The target was the ricin B-type lectin domain of abrin-c, from Abrus precatorius: TSPFVTSISGYSDLCMQAQGSNVWLADCDNNKKEQQWALYTDGSIRSVQNTNNCLTSKDHKQGSPIVLMACSNGWASQRWLFKNDGSIYNLHDDMVMDVKRSDPSLKEIILHPYHGKPNQIWLTL

The starting binder was an antibody Fv: VH: EVQLVESGGGLVQPGGSLRLSCAASGFDVRKKFIHWVRQAPGKGLEWVAVINSALNKTAYADSVKGRFTISADTSKNTAYLQMNSLRAEDTAVYYCARGIDPNRFALAYWGQGTLVTVSS VL: DIQMTQSPSSLSASVGDRVTITCRASQDVGLQLAWYQQKPGKAPKLLIYSADDLESGVPSRFSGSGSGTDFTLTISSLQPEDFATYYCQQYANLPLTFGQGTKVEIK

Here is the predicted structure of the unmutated complex.
């Protein structure tokens, strides 16, 4: 089946953007393919620029960065759920995507336990 | 200072059309979602639509989907709500609103509202 | 759609009273809940976001609590300027939805 292609907006109306293997928030820009994400039914979130690149919780630990890595079947670090509480949740780690220290200028999205503040709230809009 | 100013409300017959404007100042509409929220006389609040104008992405309440279109002219820093096929139940004060930084949906900034009356 | 149910629909209270308004979501919304105050003829005013974060300039007598589906707005000591209608609003999912409102009147 075809994936759902979308932008992912978060903290301060900023958009999730790929930069090489790194991922952070930047001003939303309809002209940037770096801000287009393909949401697959297997729970992977892949860069439209390269659909073999999956959002990955690098180290399975609180505070570890979310990065782009080659997609691997069955790899739990690459499985995400957009939950009704606004989070992008990794079932294996029982943690969510989080803008580090609520500061987009640090250019780091990390894995963190859910608390529901704006730096953990995402939308496909 | 963030300000939102609605205009374009008025009296219209059922089936008619009306376009509301939301002129923004103190921020760039490309950087913040703009919402429309309405309130029927004596009733509660109902969210209508949202636009992310940087991406030209929109969402609508089911009650208005297919009839209303939210848009923005970023060069004028203004959002619009085009309302077509109006019904009596669309009668309301229409507010445009913006989220609090850093939250996009806790609506800290509201205009004064503009009244739309749909009546034969 | 996530339905928001406020209780009570109205209440009468005296200056100095502690007032509690509850809001229930039909689905788990995490902490994605805001409270608004609205006076007649005026736009709503944001009081609380993220369930318990007080908006700048809002008096400390206002507080919020709760998570998931059950939320509470508390006014610790009601003042004359607090007579208004209060709304809860979830923002976990679109469409954004509001409670039906709670009118707080002076006794």
């Amino acid at each position: 089946t075809s994936p759902f292609v979308t932008s992912i907006s978060g903290y301060s109306d900023l958009c999730m953007q790929a930069q090489g293997s790194n991922v952070w928030l930047a001003d939303c820009d309809n002209n940037k393919k770096e801000q287009q994400w393909a949401l697959y039914t297997d729970g992977s979130i892949r860069s439209v620029q390269n659909t073999n690149n999956c959002l990955t919780s690098k180290d399975h630990k609180q505070g570890s960065p979310i990065v782009l890595m080659a997609c691997s079947n069955g790899w739990a670090s690459q499985r995400w759920l957009f939950k009704n509480d606004g989070s992008i949740y990794n079932l294996h780690d029982d943690m969510v995507m989080d803008v580090k220290r609520s500061d987009p200028s640090l250019k780091e999205i990390i894995l963190h336990p859910y608390h529901g503040k704006p730096n953990q709230i995402w939308l496909t809009l | 200072e963030v300000q939102l100013v609605e205009s374009g409300g008025g009296l219209v017959q059922p089936g008619g059309s009306l376009r509301l404007s939301c002129a923004a100042s103190g921020f760039d509409v490309r950087k913040k979602f703009i919402h429309w929220v309405r309130q029927a006389p004596g009733k509660g609040l109902e969210w209508v639509a949202v636009i992310n104008s940087a991406l030209n992405k929109t969402a609508y309440a089911d009650s208005v989907k297919g009839r209303f279109t939210i848009s923005a002219d970023t060069s004028k820093n203004t959002a619009y709500l085009q309302m077509n096929s109006l019904r009596a139940e669309d009668t309301a004060v229409y507010y445009c609103a913006r989220g609090i930084d850093p939250n996009r949906f806790a609506l800290a900034y509201w205009g004064q509202g503009t009244l739309v009356t749909v009546s034969s | 759609d996530i339905q928001m149910t406020q209780s009570p629909s109205s209440l009468s209270a005296s200056v100095g009273d502690r007032v509690t308004i509850t809001c229930r979501a039909s689905q788990d919304v995490g902490l994605q809940l805001a409270w608004y105050q609205q006076k007649p003829g005026k736009a709503p005013k944001l009081l609380i976001y993220s369930a318990d974060d007080l908006e700048s300039g809002v008096p400390s007598r206002f507080s919020g609590s709760g998570s998931g589906t059950d939320f509470t707005l508390t006014i610790s000591s009601l003042q004359p300027e607090d007579f208004a209608t209060y709304y809860c609003q979830q923002y976990a999912n679109l469409p954004l939805t509001f409670g039906q409102g709670t009118k707080v009147e002076i006794k």

The site combined strands and loops. Target residues S9 to D13 offered backbone groups, serine hydroxyls and a carboxylate, while L123 and L125 supplied a hydrophobic surface nearby. The surrounding target loops carried the acids D27 and D85, the cysteine C28, and K117 and P118. Residues are numbered sequentially along each chain, without a standard antibody scheme.

All structures were computed, as was every verdict on whether a swap strengthened, weakened or preserved binding; nothing was measured. Each variant was built on the best design so far, called the working design, and compared with it.

The first variant carried heavy-chain R104L, in CDR-H3. The arginine had hydrogen-bonded to the side chain of target S9 and the backbones of S9 and I121, and lay against G10 and D13. The variant came out far behind in the prediction. It could not be placed reliably on the target, so its contacts were unknown. Leucine is shorter than arginine and its side chain donates no hydrogen bonds, so the swap probably removed a polar anchor.

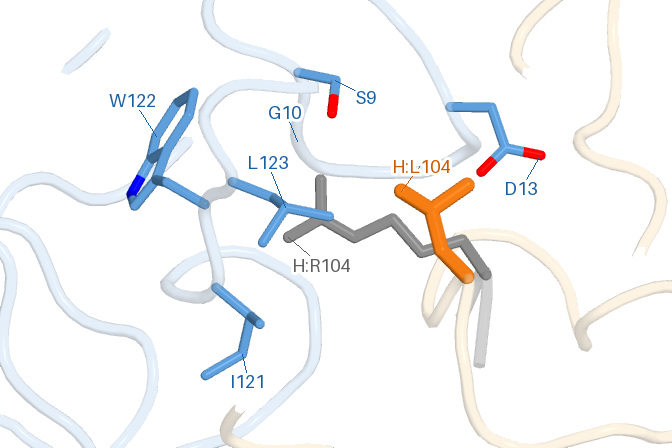
Heavy-chain R104L is laid onto the earlier pose near target S9, G10, D13 and I121, with the old side chain gray, the new one orange and target residues blue. The close-ups each come from a single predicted structure, whose polar contacts are dashed; the discussion ignores those that don't recur across predictions.

Light-chain G30V+L94T altered CDR-L1 and CDR-L3 together. The glycine had only grazed target D85 and Y114, and the leucine had made similarly faint contact with target L123 and L125. The prediction put this pair far behind the working design, and no dependable complex emerged. Such marginal contacts did not explain so large a loss. Either β-branched replacement might have disturbed its loop, but their effects could not be separated.

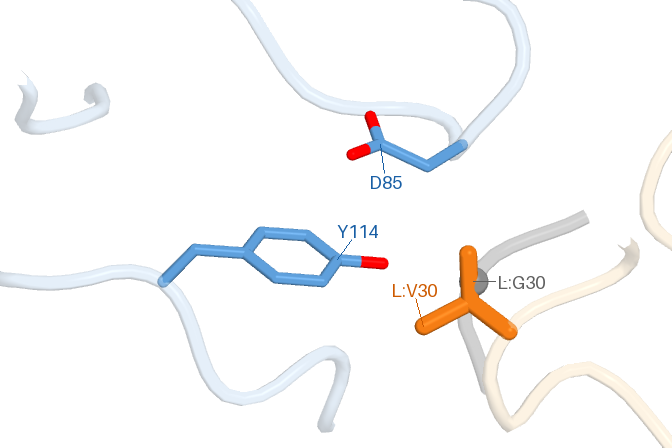
Light-chain G30V is shown beside target D85 and Y114.

In heavy-chain K31Y+V50T, the CDR-H1 lysine being replaced had formed a salt bridge with target D27, while the CDR-H2 valine had just brushed target L125. This variant also fell far behind in the prediction, with its position on the target left uncertain. Tyrosine cannot supply a positive charge, so loss of the ion pair was a plausible contributor, although the bulky ring or the more polar threonine could have added to the cost.

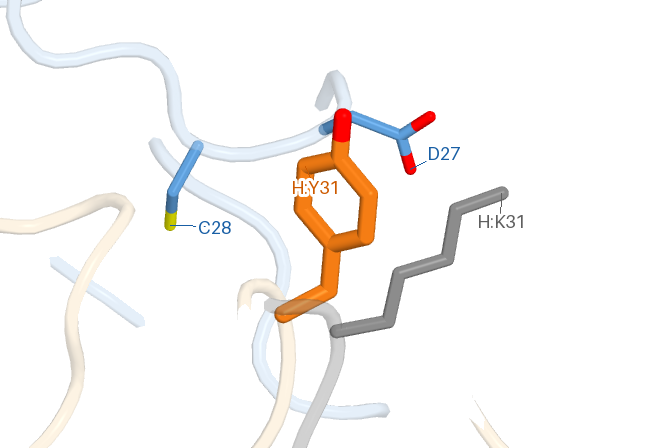
Heavy-chain K31Y is laid onto the earlier pose beside target D27 and C28.

Heavy-chain F33M replaced a CDR-H1 phenylalanine that rested against target D13 and L125 and made a backbone hydrogen bond to D13. The predicted result was about level, and the starting design was retained. Methionine only skimmed target D13, L123 and L125, and heavy-chain L55 lost its contact with target N30. In this setting a flexible hydrophobic side chain appeared to be an adequate substitute, despite the looser fit.

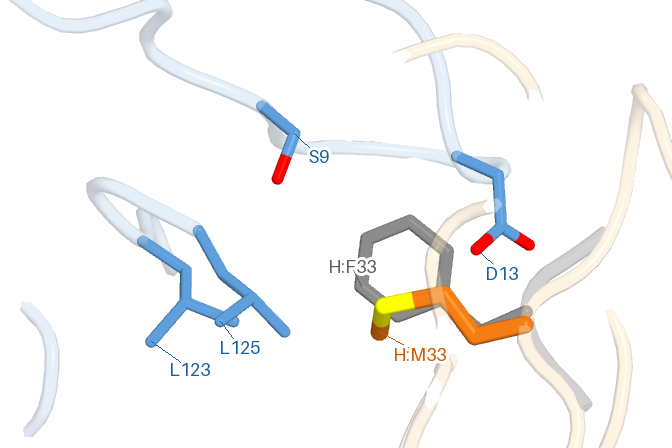
Heavy-chain F33M is shown among target S9, D13, L123 and L125.

The next variant was heavy-chain R30K + light-chain Q32N, with a swap in the first CDR of each chain. The arginine had no persistent contact with the target. The glutamine had hydrogen-bonded to target Y114 and the backbone of G116, and touched I121. Together the swaps came out ahead in the prediction, and both entered the working design.

The new lysine likewise had no lasting target partner. The shorter asparagine still touched target I121 but now hydrogen-bonded to the backbone of D85. Elsewhere, heavy-chain D101 came close to target D13, a potentially unfavorable meeting of like charges. The redirected amide offered the more visible explanation for the gain, but neither swap was tested alone.

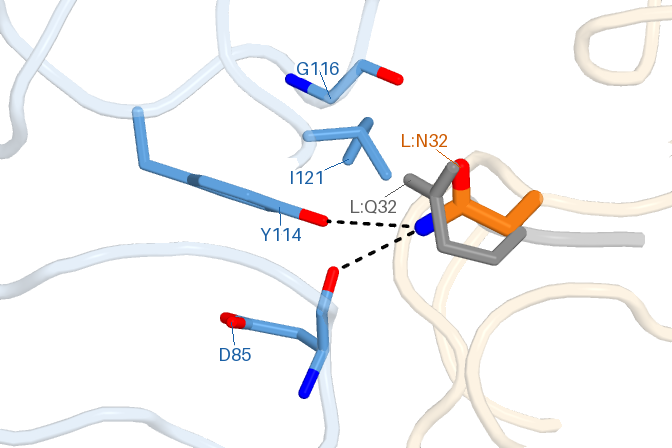
Light-chain Q32N is shown with target D85, Y114, G116 and I121.

Heavy-chain F33L was made on this new background, where the phenylalanine still lay against target D13 and L125 and kept its backbone hydrogen bond to D13. The prediction scarcely separated the variant from the working design, and the swap was not kept. Leucine held the contact with target L125. Heavy-chain L55 exchanged target D29 for S7, and heavy-chain R104 lost its hydrogen bond to the backbone of target I121. As with methionine, nonpolar bulk seemed sufficient among these neighbors.

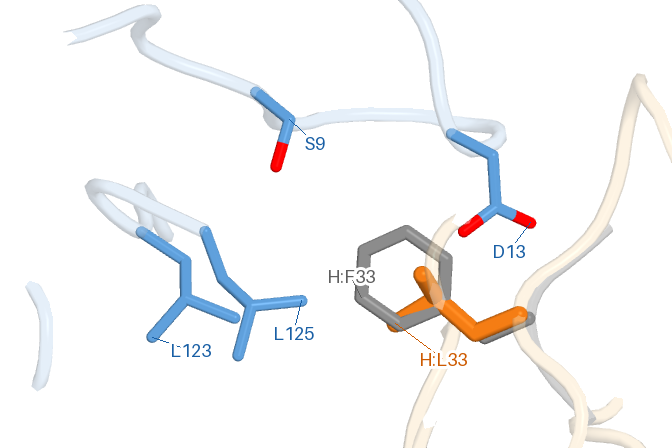
Heavy-chain F33L is shown near target S9, D13, L123 and L125.

Heavy-chain P102H changed a CDR-H3 proline that nestled against target Y11, S12 and P118, with a hydrogen bond between its backbone and that of S12. The variant came out behind in the prediction. Histidine still touched target Y11 and P118 but no longer engaged S12, and the backbone hydrogen bond from heavy-chain F33 to target D13 disappeared.

Some changes looked helpful: heavy-chain R104 gained a salt bridge with target D13 and contact with L123, and heavy-chain D101 no longer crowded that acid. They evidently did not compensate. Proline restricts its own backbone, and it may have held the loop in a shape suited to main-chain pairing with the target.

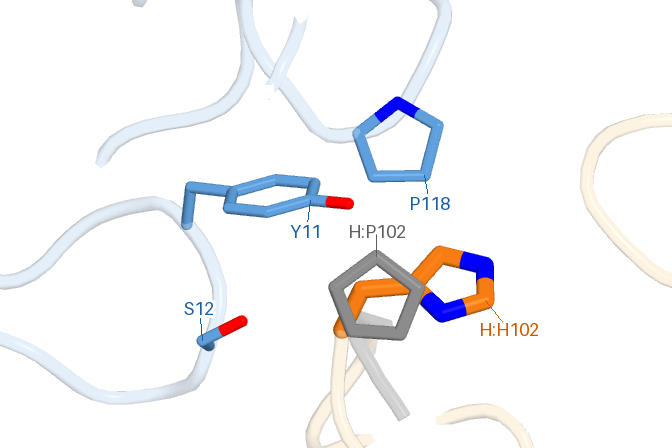
Heavy-chain P102H is shown against target Y11, S12 and P118.

Light-chain L31Y enlarged a CDR-L1 leucine that, in the working design, leaned on target H115. Predicted binding was essentially unchanged, so leucine stayed. The tyrosine spread across target Y114, H115 and G116, but its wider footprint brought no evident benefit. It may simply have lain along this loop without fitting it any better.

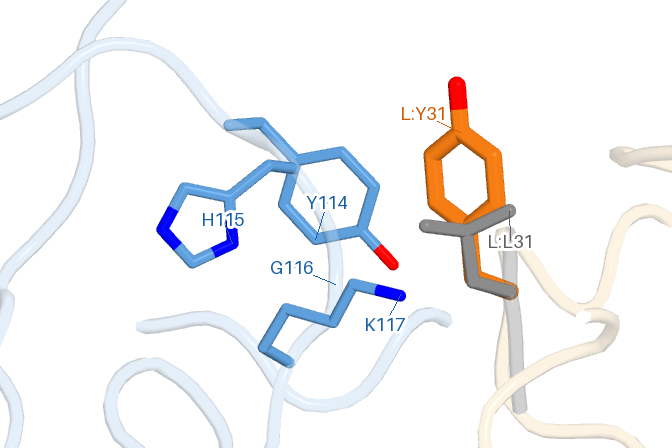
Light-chain L31Y is shown alongside target Y114, H115, G116 and K117.

Heavy-chain K32D reversed the charge of a CDR-H1 lysine that formed a salt bridge with target D13. In the prediction it landed far behind the working design, and no trustworthy binding arrangement was found. The likely cause was electrostatic. In the earlier pose, the swap would have replaced attraction with repulsion at a target carboxylate that already had heavy-chain D101 close by.

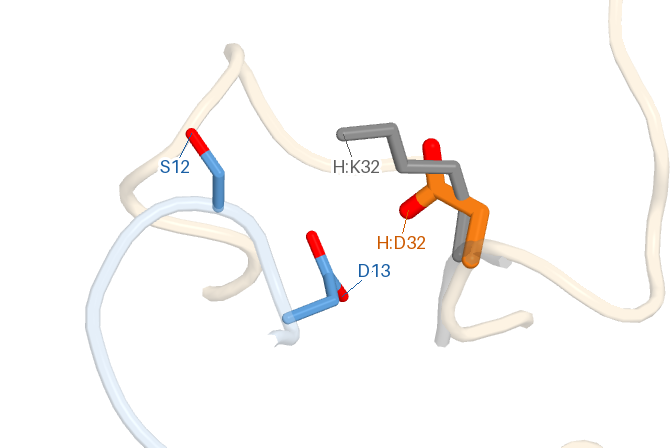
Heavy-chain K32D is laid onto the earlier pose near target S12 and D13.

Heavy-chain N52F placed an aromatic ring in CDR-H2. The asparagine had hydrogen-bonded to the backbone of target L125 in the starting complex, but in the working design it made only glancing contact with target C28 and L125. This variant came out ahead in the prediction and became the working design.

The phenylalanine settled against target D13, C28 and L125. Around it, heavy-chain L55 reached target L125, heavy-chain N103 met target P118, and heavy-chain D101 gained a backbone hydrogen bond to target S12 while losing its close approach to D13. In exchange, heavy-chain F33 gave up its backbone hydrogen bond and heavy-chain P102 its packing against target S12. The ring probably filled space that the small amide had left open, with neighboring loops adjusting to the fit.

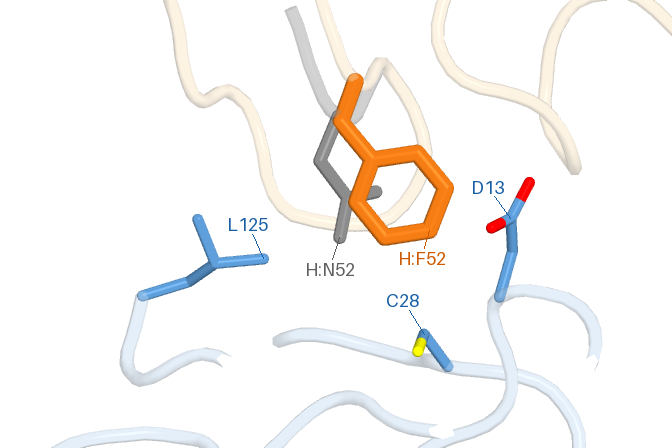
Heavy-chain N52F is shown with target D13, C28 and L125.

Heavy-chain D101V+R104H replaced both an acid and a base in CDR-H3. The aspartate had its backbone hydrogen bond to target S12. The arginine was hydrogen-bonded to target S9 and the backbones of S9 and G10, touched L123 and formed a salt bridge with D13. The pair finished behind in the prediction.

Valine preserved the bond to target S12, as a main-chain interaction allows. Histidine hydrogen-bonded to target D13 and the G10 backbone, but lacked the salt bridge and the hydrogen bonds to S9. Heavy-chain K32 also lost its salt bridge with target D13, and heavy-chain P102 its backbone pairing with target S12. A shorter, mostly neutral histidine was probably a poor substitute for arginine, consistent with heavy-chain R104L, though the valine could have shared responsibility.

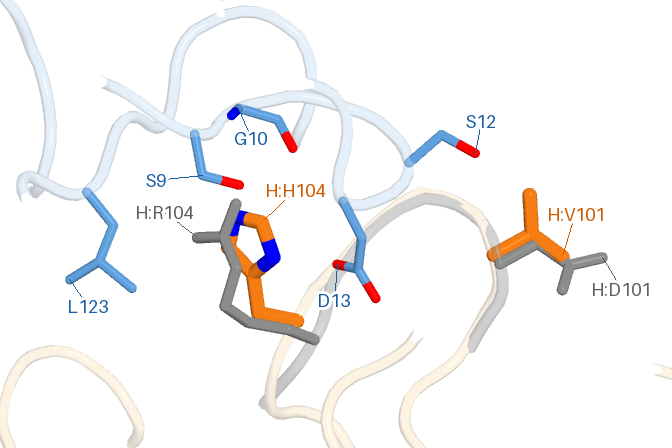
Heavy-chain D101V+R104H is shown among target S9, G10, S12, D13 and L123.

Heavy-chain F33L was then tried with heavy-chain F52 present. Here the ring at position 33 lay against target D13, L123 and L125. This time the swap came out behind in the prediction. Leucine made only faint contact with target D13 and L125. Heavy-chain F52 and L55 both lost target L125, and heavy-chain R104 lost target L123. New contacts, including a hydrogen bond from heavy-chain K32 to the backbone of target S12, did not make up the difference. The two phenylalanines may have supported a shared hydrophobic cluster, which would explain why a previously neutral swap had become costly.

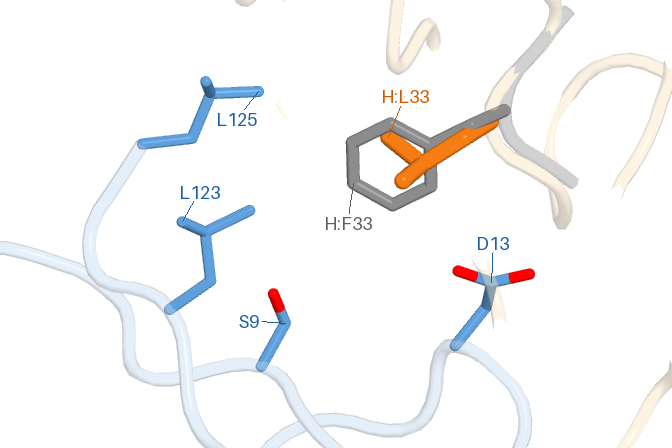
Heavy-chain F33L is shown with target S9, D13, L123 and L125.

Heavy-chain K31T shortened the lysine that lay against target D27 and paired with its charge. The prediction placed the variant behind the working design. Threonine no longer engaged target D27 and merely brushed D13. Because this swap was made alone, it gave clearer evidence than heavy-chain K31Y+V50T that a long, positive side chain was useful here.

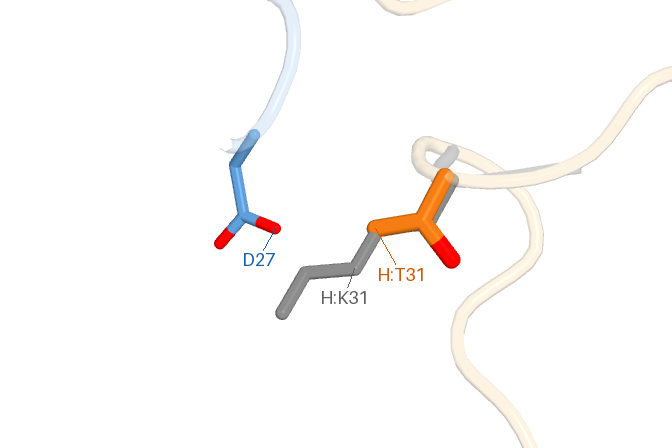
Heavy-chain K31T is shown beside target D27.

Light-chain V29I added a methylene group to a CDR-L1 residue that had no sustained contact with the target. The two designs ran about even in the prediction, and valine was retained. Isoleucine only just reached target D85, so this conservative change probably lay too far from the interface to matter.

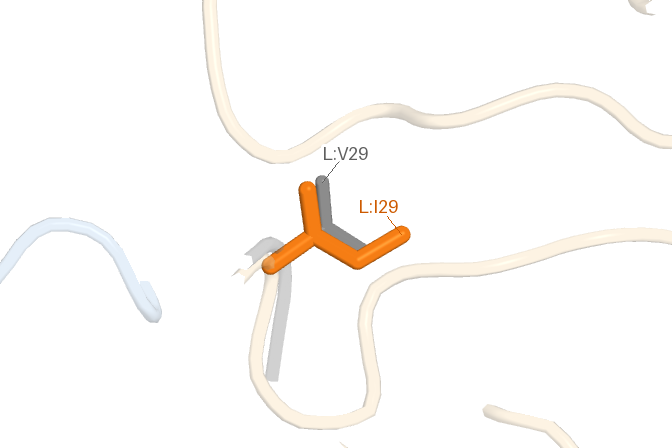
Light-chain V29I is shown with no target residue near enough to be drawn.

Light-chain G30Y put a large side chain on the adjacent glycine, which had only slight contact with target D85 and Y114. The variant moved ahead in the prediction and was adopted. Tyrosine lay against target N84 and D85, while heavy-chain F33 lost contact with target L125 and heavy-chain F105 with target L123. The ring probably helped by covering a loop surface that glycine could hardly reach. The earlier loss with light-chain G30V+L94T had therefore not meant that this position required glycine.

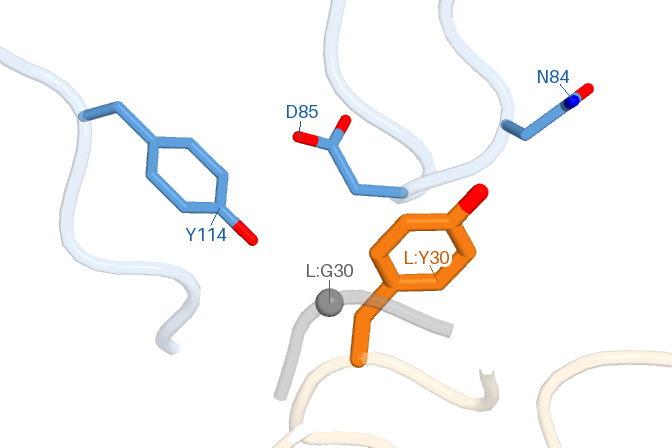
Light-chain G30Y is shown next to target N84, D85 and Y114.

The best design overall combined heavy-chain R30K+N52F with light-chain G30Y+Q32N. It came out far ahead of the start in the prediction, with a confidently modelled interface.

Its sequence was: VH: EVQLVESGGGLVQPGGSLRLSCAASGFDVKKKFIHWVRQAPGKGLEWVAVIFSALNKTAYADSVKGRFTISADTSKNTAYLQMNSLRAEDTAVYYCARGIDPNRFALAYWGQGTLVTVSS VL: DIQMTQSPSSLSASVGDRVTITCRASQDVYLNLAWYQQKPGKAPKLLIYSADDLESGVPSRFSGSGSGTDFTLTISSLQPEDFATYYCQQYANLPLTFGQGTKVEIK

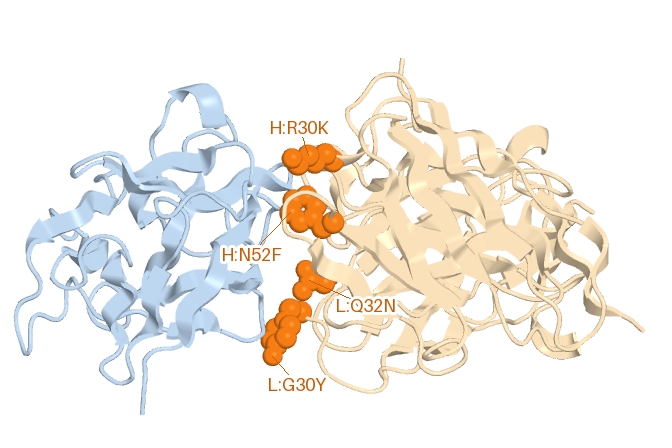
The whole final complex is shown with the target pale blue, the binder pale orange and the side chains that differ from the start as orange spheres.

Against this target, the predictions favored long, charged side chains opposite complementary charges. Heavy-chain K31 paired with target D27, while heavy-chain K32 and R104 converged on target D13, the arginine also hydrogen-bonding to target S9 and G10. Light-chain D52 and D53 paired with target K117, although neither was varied. Around these polar anchors, the favored side chains were rings: proline at heavy-chain 102 against target Y11 and P118, phenylalanines at heavy-chain 33 and 52 around target D13, C28 and L125, and tyrosine at light-chain 30 over target N84 and D85. Heavy-chain K30 and light-chain N32 were supported only as a pair.

The predictions disfavored removing or reversing the heavy-chain positive charges that faced the target's acids, exchanging the CDR-H3 proline for histidine, and reducing heavy-chain F33 to leucine once heavy-chain F52 was in place. Extra bulk made little predicted difference at light-chain 29 or 31. It was favored at heavy-chain 52 and light-chain 30, where an aromatic ring turned a glancing contact into close packing.